# Side-chain replacements in an antibody Fv against a Haloarchaeobius metal-binding protein

The starting design is an antibody Fv, a pair of heavy and light variable domains, modelled against a helical surface of a metal-binding protein from Haloarchaeobius.

Target sequence: MRKQELLHVHQLLNLVRRDMETGESVPPDAFAAYDTLGVSPNACNRNKRDHEAAIHRLLAGIETAIEARTEDEPTDPPLVH

Starting design: VH: QVQLQESGPGLVKPSETLSLTCTVSGFSVSTSSLHWVRQAPGKGLEWLGVILAFRITIYNTPFTSRLTISVDTSKNQFSLKLSSVTAADTAVYYCARLRGQLLLHWGQGTLVTVSS VL: EIVLTQSPDFQSVTPKEKVTITCRASQSVSSYLHWYQQKPDQSPKLLIKHASTLQSGIPSRFSGSGSGTDFTLTINSLEAEDAATYYCQQNQYSPFTFGQGTKLEIK

Predicted structure:
């Protein structure tokens, strides 16, 4: 994948994260690995491997948030009329 | 229970395309980071690449021109295609799932031999 | 690409002895270094994650240490079932890379 495409993917995934955090409960440390890496979605001066590492960690956090939501619904769903 | 299983031809002719499928259960391919790793006979492990959520792919540099990883959400499968194979591509091929940033769940592996 | 170099390549050991395997990275991988065990005709199995954290279900005789470029896997009181090949693996950067492996055999 070309660097410019990696930058766009990183930026898009950051928007997905923010939308999840605004509208849904997210485990408090789901994105800790991404945040500690310190690679901004807009850091055009960082190399491809930095953005690839950021994308891996950002997606791992998104996956954790999705699975925590499905696993933490142990009670019956509301009745459907 | 999480399971991954590789399938495909065990013998491929040189210059042709190696094609493998990983069938998964216990999780969805659409929300997972799904990797291919291979191991040549008597050699170590080599990471080939990953398909991430939203069908984002990252390939190991030597394979960027030959490798395609794709997903079929309707069958809960993901696949590997490696074009223009040579004897150097003879290996056991593993599919694996990244969980908590770790290659935690592995298939049993399938041997693919590239020979005339 | 980050090269991981393990030492030794091979070791024949007596049961109940302590075994130490090292992994050196060509550049820092922070704590993003993991250890796998692979027995003949089996897929790799995660033992140690993030340099020093024992994976669930792994016996406490396994431990790991290190950070940056120098890492160690230790097996205290080796058992016969520990005969296997051991790999370190880094995922600090793509491509993910593995060490060349250390094969342990039981005398």
């Amino acid at each position: 994948m070309r660097k410019q495409e990696l930058l766009h993917v990183h930026q898009l995934l950051n928007l997905v994260r923010r939308d999840m955090e605004t509208g849904e409960s997210v485990p408090p440390d789901a994105f800790a690995a991404y945040d500690t890496l310190g690679v901004s979605p807009n850091a055009c001066n960082r190399n491809k491997r930095d953005h690839e590492a950021a994308i891996h960690r950002l997606l791992a956090g998104i996956e954790t948030a999705i699975e925590a939501r499905t696993e933490d619904e142990p009670t019956d769903p509301p009745l459907v009329h | 229970q999480v399971q991954l299983q590789e399938s495909g031809p065990g013998l491929v002719k040189p210059s042709e395309t190696l094609s493998l499928t990983c069938t998964v259960s216990g999780f969805s391919v659409s929300t997972s980071s799904l990797h291919w790793v291979r191991q040549a006979p008597g050699k170590g492990l080599e990471w080939l690449g990953v398909i991430l959520a939203f069908r984002i792919t990252i390939y190991n540099t030597p394979f960027t021109s030959r490798l395609t990883i794709s997903v079929d959400t309707s069958k809960n499968q993901f696949s590997l295609k490696l074009s223009s194979v040579t004897a150097a591509d003879t290996a056991v091929y593993y599919c694996a799932r990244l969980r908590g940033q770790l290659l935690l769940h592995w298939g049993q592996g399938t041997l693919v031999t590239v020979s005339s | 690409e980050i090269v991981l170099t393990q030492s030794p390549d091979f070791q024949s050991v007596t049961p109940k002895e302590k075994v130490t395997i090292t992994c050196r990275a060509s550049q820092s991988v922070s704590s993003y270094l993991h250890w796998y065990q692979q027995k003949p005709d089996q897929s790799p199995k995660l033992l140690i994650k993030h340099a020093s954290t024992l994976q669930s279900g792994i016996p406490s005789r396994f431990s790991g240490s290190g950070s940056g470029t120098d890492f160690t896997l230790t097996i205290n009181s080796l058992e016969a079932e520990d005969a296997a090949t051991y790999y370190c693996q880094q995922n600090q950067y793509s491509p993910f890379t593995f060490g060349q492996g250390t094969k342990l055999e039981i005398k």

All structures and binding outcomes here are predicted by computation, and none has been measured. Residues are numbered sequentially along each chain, without an antibody numbering scheme.

The heavy chain supplies most of the hydrophobic contact. In CDR-H2, Leu52 and Phe54 meet target Leu59, Phe54 also reaches target Leu13, Ile56 touches target Val9, and Ile58 lies against target Glu52 and His56. Heavy Thr31 rests on target Ile66, while heavy Arg97 and Arg99 form salt bridges with target Glu67.

The light chain's contacts are more polar. Its Gln27 hydrogen-bonds to target Arg49, its Tyr32 and Gln92 to target Arg57, and its Ser94 to target His56. Light Tyr93 and Phe96 add aromatic contacts. Each new design is built from and compared with the best so far, called the working design.

## 1. Light p.Tyr93Glu

Light Tyr93, in CDR-L3, lies against target Arg49 and Ala53. This design replaces it with negatively charged glutamate.

The variant is predicted to bind less strongly, so the starting design remains the working design. The variant cannot be placed reliably on the target. Although glutamate could in principle pair with Arg49, that possibility apparently does not make up for losing the broad tyrosine ring.

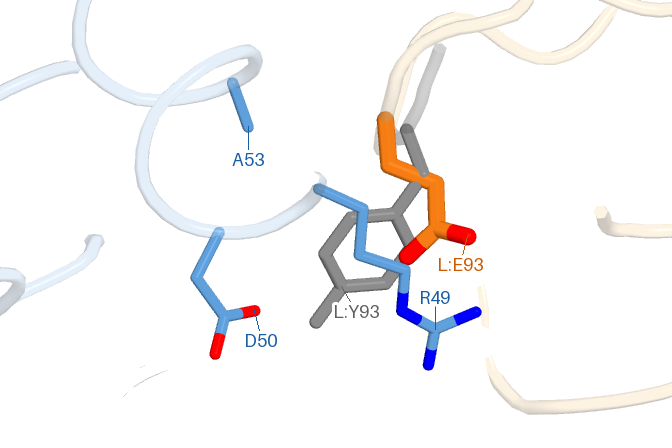
Light p.Tyr93Glu is overlaid on the earlier design's pose, with the old side chain in gray, the new one in orange, and target Arg49, Asp50 and Ala53 in blue. Here and below, any dashes link polar atoms that lie close in one sampled model; the text follows the consensus of the predictions, so the two can differ.

## 2. Heavy p.Ile58Phe

Heavy Ile58, in CDR-H2, contacts target Glu52 and His56. Phenylalanine keeps the position hydrophobic but makes it larger and aromatic.

Compared with the working design, the variant ranks higher for predicted binding, and the replacement is carried forward. Phe58 retains the old contacts and extends to target Leu6 and Ile55, although light Ser94 loses its hydrogen bond to target His56. The ring probably covers this stretch of helix more fully than isoleucine can.

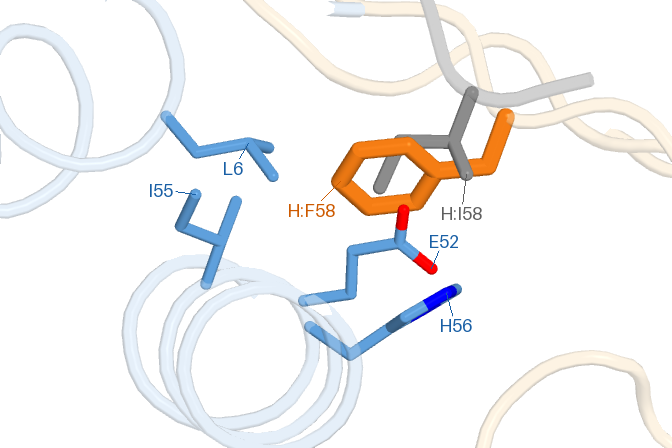
Heavy p.Ile58Phe is shown with target Leu6, Glu52, Ile55 and His56.

## 3. Light p.Phe96Leu

Light Phe96, in CDR-L3, rests against target His56. Leucine is also hydrophobic but has no ring.

The replacement deserves attention because it is predicted to impair binding severely, and Phe96 stays. No dependable bound arrangement emerges. A likely explanation is that the histidine needs a broad, flat partner, which an aliphatic side chain cannot provide.

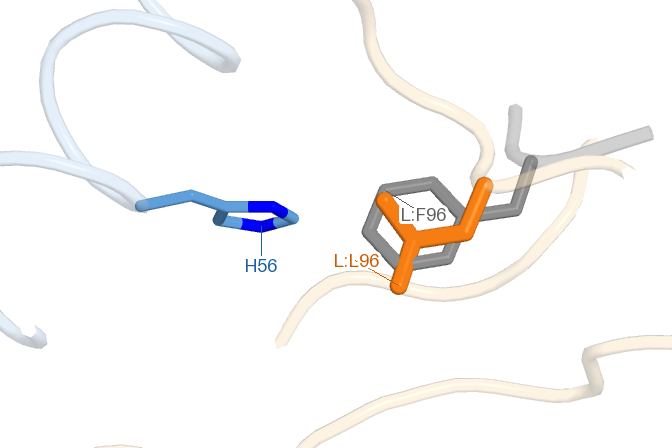
Light p.Phe96Leu is shown beside target His56.

## 4. Heavy p.Phe54Val

Heavy Phe54, in CDR-H2, spans target Leu13 and Leu59. Here it becomes the shorter, branched valine.

This variant is expected to bind much less strongly and is set aside. Its position on the target is uncertain. The two leucines are distant in sequence but form a shared hydrophobic patch, and valine is presumably too short to cover it.

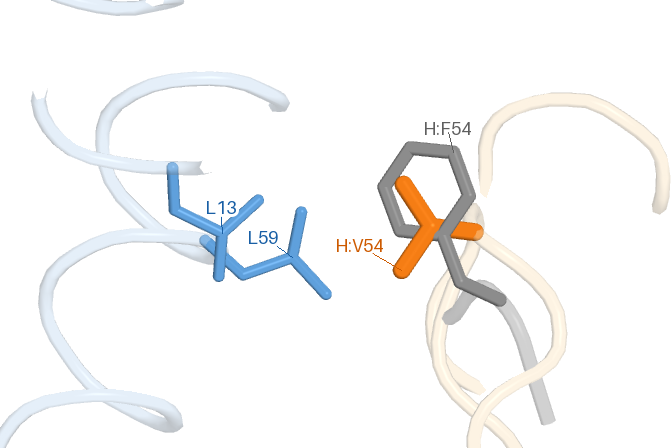
Heavy p.Phe54Val is shown with target Leu13 and Leu59.

## 5. Light p.Gln92Gly

Light Gln92, in CDR-L3, hydrogen-bonds to target Arg57. Replacement with glycine removes the side chain altogether.

Against the working design, the variant ranks far lower for predicted binding and is not kept. The modelling yields no trustworthy complex. The missing hydrogen bond need not be the cause: glycine also removes bulk and frees the backbone, which may unsettle the loop that presents light Tyr93 and Phe96.

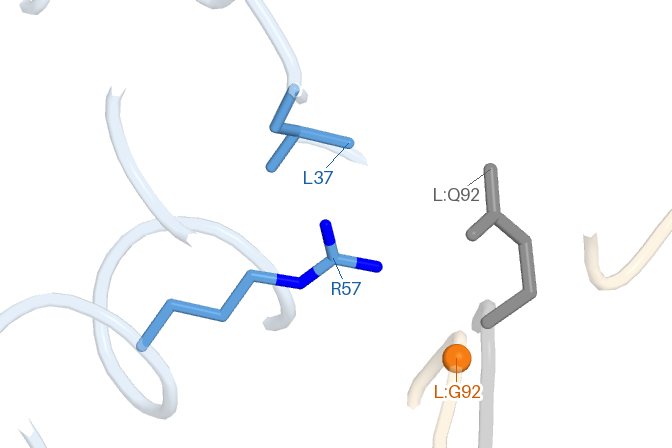
Light p.Gln92Gly is shown with target Leu37 and Arg57.

## 6. Heavy p.Leu52Ile

In the working design, heavy Leu52 of CDR-H2 touches target His56 and Leu59. Isoleucine has the same atoms but branches one carbon closer to the backbone.

The replacement is instructive because it sharply weakens predicted binding, so Leu52 is retained. Without a reliable model of the bound variant, the contacts cannot explain so large an effect. The earlier branch may crowd the loop or fit poorly against the target helix.

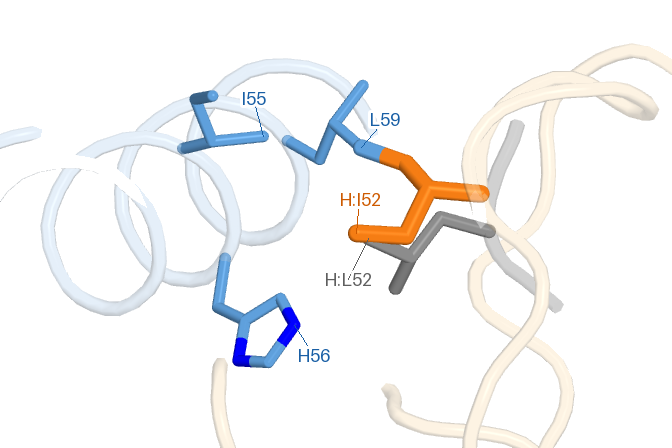
Heavy p.Leu52Ile is shown with target Ile55, His56 and Leu59.

## 7. Heavy p.Phe58Ser

Heavy Phe58 covers target Leu6, Glu52, Ile55 and His56. This design puts a small, polar serine in its place.

The serine variant is predicted to bind far less strongly, and Phe58 stays. No convincing placement on the target is found. The predicted order here, phenylalanine above isoleucine and serine far below phenylalanine, suggests that the site rewards a large nonpolar surface.

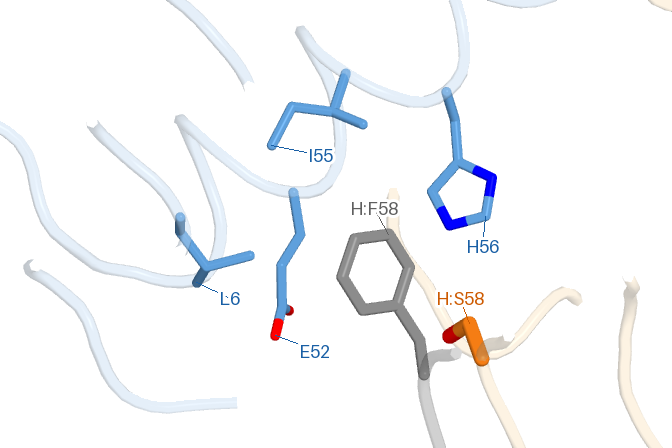
Heavy p.Phe58Ser is shown with target Leu6, Glu52, Ile55 and His56.

## 8. Light p.Phe96Trp

Light Phe96, which lies against target His56, is now replaced with the larger aromatic tryptophan.

The variant ranks about level with the working design for predicted binding, so phenylalanine is kept. Trp96 meets the same histidine and finds no new partner. Taken with the leucine result, this suggests that an aromatic face matters here and that extra ring area adds little.

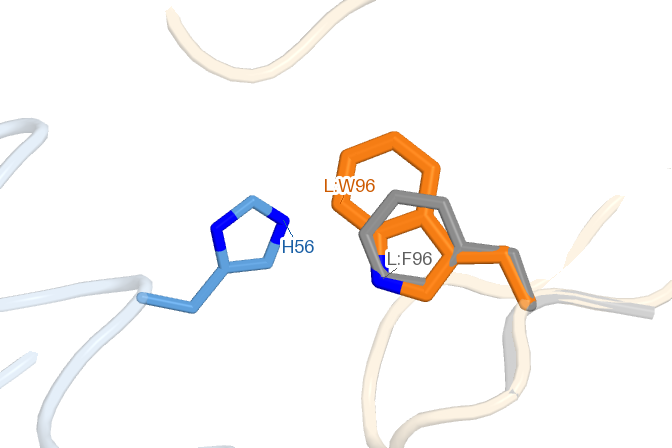
Light p.Phe96Trp is shown beside target His56.

## 9. Heavy p.Arg99Gly

Heavy Arg99, in CDR-H3, forms a salt bridge with target Glu67. Glycine removes both its charge and its reach.

The replacement is notable for leaving predicted binding about the same, and it is not adopted. Gly99 has no lasting contact with the target. Elsewhere, heavy Thr31 gains contact with target Ile66, heavy Ser33 hydrogen-bonds to target Glu63, and heavy Gln101 settles against target Ala60. These gains may offset the loss, or the bridge may be dispensable because heavy Arg97 also pairs with Glu67.

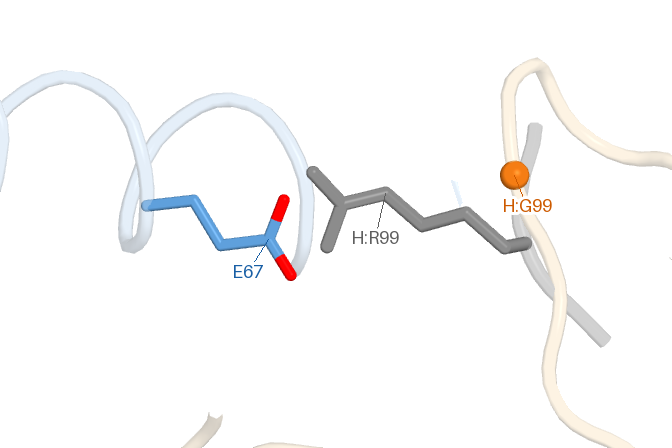
Heavy p.Arg99Gly is shown beside target Glu67.

## 10. Heavy p.Gln101Leu

Heavy Gln101, in CDR-H3, only grazes target Ala33, Arg57 and Ala60. Leucine is similar in size but nonpolar.

This variant is expected to bind much more strongly, and it becomes the working design. Leu101 sits against target Arg57 and Ala60, while light Ser94 now touches and hydrogen-bonds to target Glu52. The alanine methyl group and the hydrocarbon stem of the arginine likely suit leucine better than they suit a polar amide.

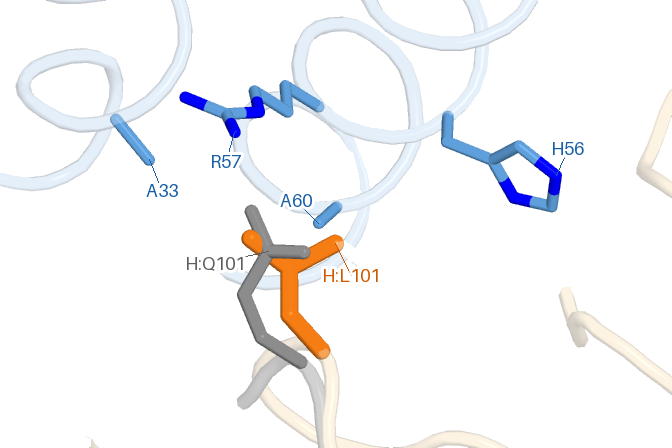
Heavy p.Gln101Leu is shown with target Ala33, His56, Arg57 and Ala60.

## 11. Heavy p.Leu98Glu

Heavy Leu98, also in CDR-H3, makes only marginal contact with target His56 and Glu63. Glutamate introduces a negative charge.

Set against the working design, the variant ranks higher for predicted binding and is carried forward. Glu98 lies against target His56 and hydrogen-bonds to it, despite being near the like charge of target Glu63. New hydrogen bonds also join heavy Ser33 to target Glu63 and, through the backbone, light Gln92 to target Arg57. Light Tyr93 regains target Ala53, while heavy Val50, Ile56 and Phe58 lose contact with target His56, Val9 and Leu6, respectively. The added polar bonds plausibly outweigh both these losses and the repulsion.

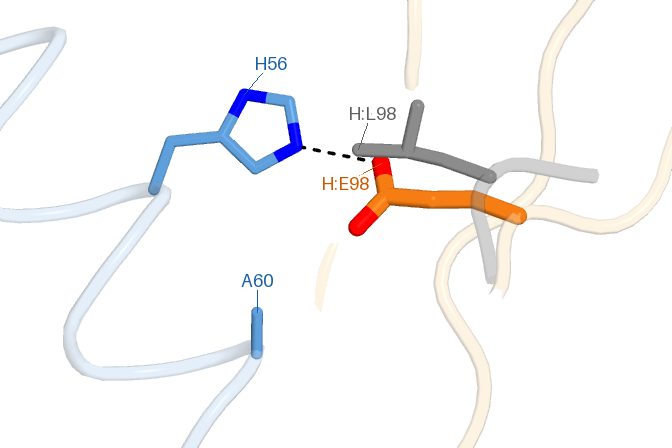
Heavy p.Leu98Glu is shown with target His56 and Ala60.

## 12. Heavy p.Ala53Leu/light p.Gln92Leu

Heavy Ala53, in CDR-H2, scarcely reaches target Leu59 and Glu63. Light Gln92 makes both side-chain and backbone hydrogen bonds to target Arg57. Each becomes leucine.

The pair merits a look because it improves predicted binding, and both replacements enter the working design. Heavy Leu53 rests on target Ile62 and Glu63, while light Leu92 keeps only the backbone bond to Arg57. Heavy Ile56 now touches target Leu59, light Asn91 gains a backbone hydrogen bond to target Arg57, and light Tyr93 hydrogen-bonds to target Asp50. Heavy Leu101 loses contact with target Ala60, as does light Tyr93 with target Ala53.

Filling space beside Ile62 may help, but neither replacement can be credited alone. The glutamine amide does appear dispensable in this setting, which fits the idea that glycine at light position 92 costs bulk or loop order.

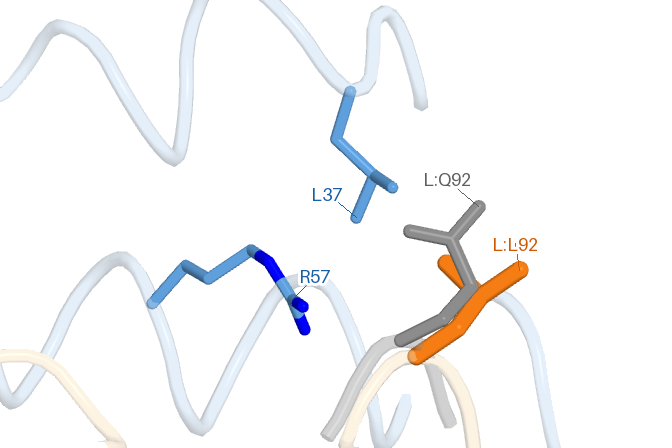
Light p.Gln92Leu is shown with target Leu37 and Arg57.

## 13. Heavy p.Gly100Leu

Heavy Gly100, in CDR-H3, makes no consistent contact with the target. Leucine adds a hydrophobic side chain.

The variant is predicted to bind about as strongly as the working design, and glycine stays. Leu100 reaches target Ala60, but this contact may be too small to matter, or may be offset by the loss of glycine's backbone freedom.

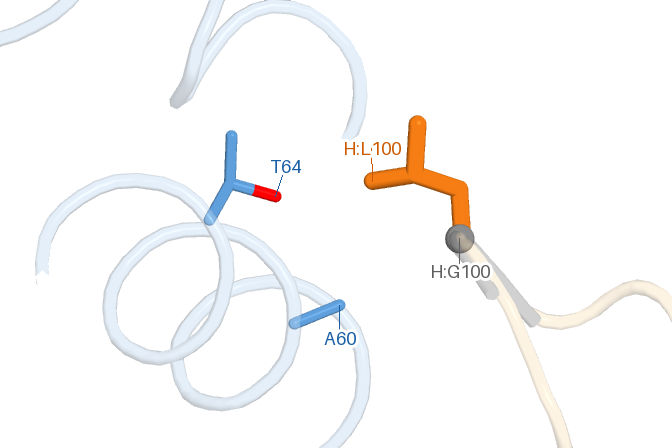
Heavy p.Gly100Leu is shown with target Ala60 and Thr64.

## 14. Heavy p.Ser33Met

Heavy Ser33, in CDR-H1, hydrogen-bonds to target Glu63. Methionine exchanges its hydroxyl for a longer, nonpolar chain.

For predicted binding, the variant ranks roughly equal to the working design, which is left unchanged. Met33 contacts target Leu59, Ala60 and Glu63, heavy Leu53 gains target Leu59, and heavy Glu98 is no longer close to Glu63. These apparent benefits may simply balance the lost hydrogen bond.

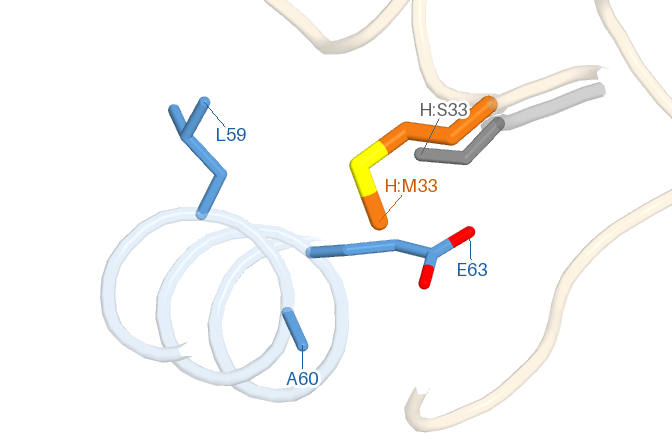
Heavy p.Ser33Met is shown with target Leu59, Ala60 and Glu63.

## 15. Heavy p.Ile56Arg

Heavy Ile56, in CDR-H2, now lies against target Leu59. Its replacement, arginine, is longer and positively charged.

The change is informative because it is expected to impair binding, and Ile56 is retained. Arg56 still touches Leu59 and also reaches target Met1. However, heavy Leu53 loses contact with target Glu63, and light Leu92 loses its backbone bond to target Arg57. A charge beside the hydrophobic patch may be unfavorable and may shift how the Fv sits.

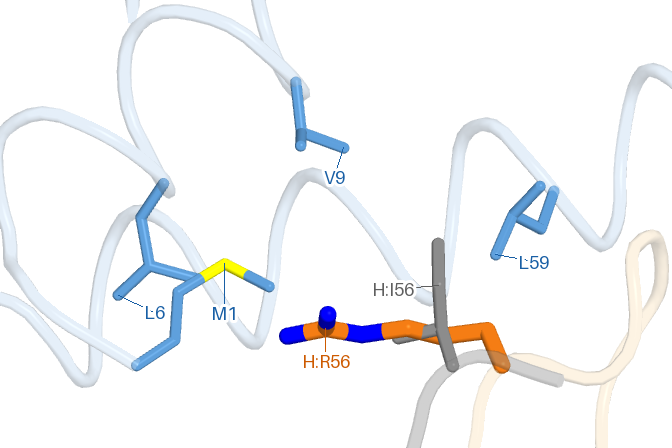
Heavy p.Ile56Arg is shown with target Met1, Leu6, Val9 and Leu59.

## The resulting design

Design 12 is the best overall. It carries heavy p.Ala53Leu/p.Ile58Phe/p.Leu98Glu/p.Gln101Leu and light p.Gln92Leu. It ranks far above the starting design for predicted binding, and its interface is modelled with confidence.

Final sequence: VH: QVQLQESGPGLVKPSETLSLTCTVSGFSVSTSSLHWVRQAPGKGLEWLGVILLFRITFYNTPFTSRLTISVDTSKNQFSLKLSSVTAADTAVYYCARERGLLLLHWGQGTLVTVSS VL: EIVLTQSPDFQSVTPKEKVTITCRASQSVSSYLHWYQQKPDQSPKLLIKHASTLQSGIPSRFSGSGSGTDFTLTINSLEAEDAATYYCQQNLYSPFTFGQGTKLEIK

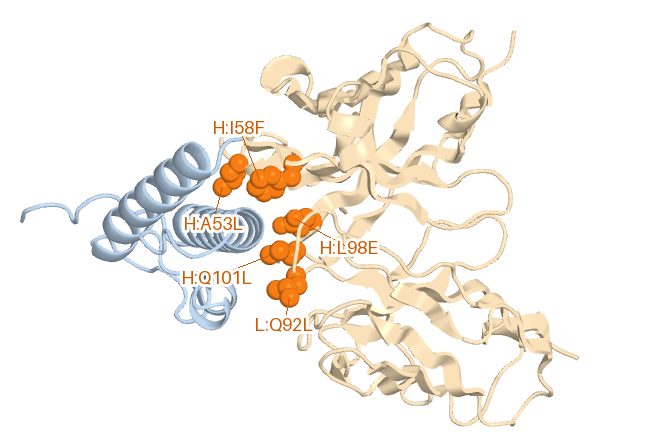
The whole final complex is shown with the target in pale blue, the binder in pale orange, and the side chains that differ from the start as orange spheres.

## What this target wants from a binder

The predictions favor a closely fitted hydrophobic CDR-H2. Heavy Leu52 meets target His56 and Leu59, heavy Phe54 spans target Leu13 and Leu59, and heavy Ile56 adds nonpolar contact at Leu59. Heavy position 58 does best with a large ring, which finally rests on target Glu52. Leucines at heavy 53 and light 92 are favored as a pair.

Around target His56, the preferred partners are an aromatic ring at light 96, a hydrogen-bonding glutamate at heavy 98 and a leucine at heavy 101, the replacement with the largest predicted gain. That leucine and light Tyr32 also contact target Arg57, which takes backbone hydrogen bonds from light 91 and 92. Light Tyr93 covers target Arg49 and Asp50, and heavy Arg97 and Arg99 pair with target Glu67, although Arg99 appears dispensable.

The predictions argue against shrinking heavy Phe54 or Phe58, moving the branch of heavy Leu52, removing the ring at light 96, or introducing glycine at light 92, glutamate at light 93 or arginine at heavy 56. Added bulk at heavy 33, heavy 100 or light 96 brings no clear predicted benefit. The favored side chains match the local shape and polarity of the target, and extra contact alone is not enough.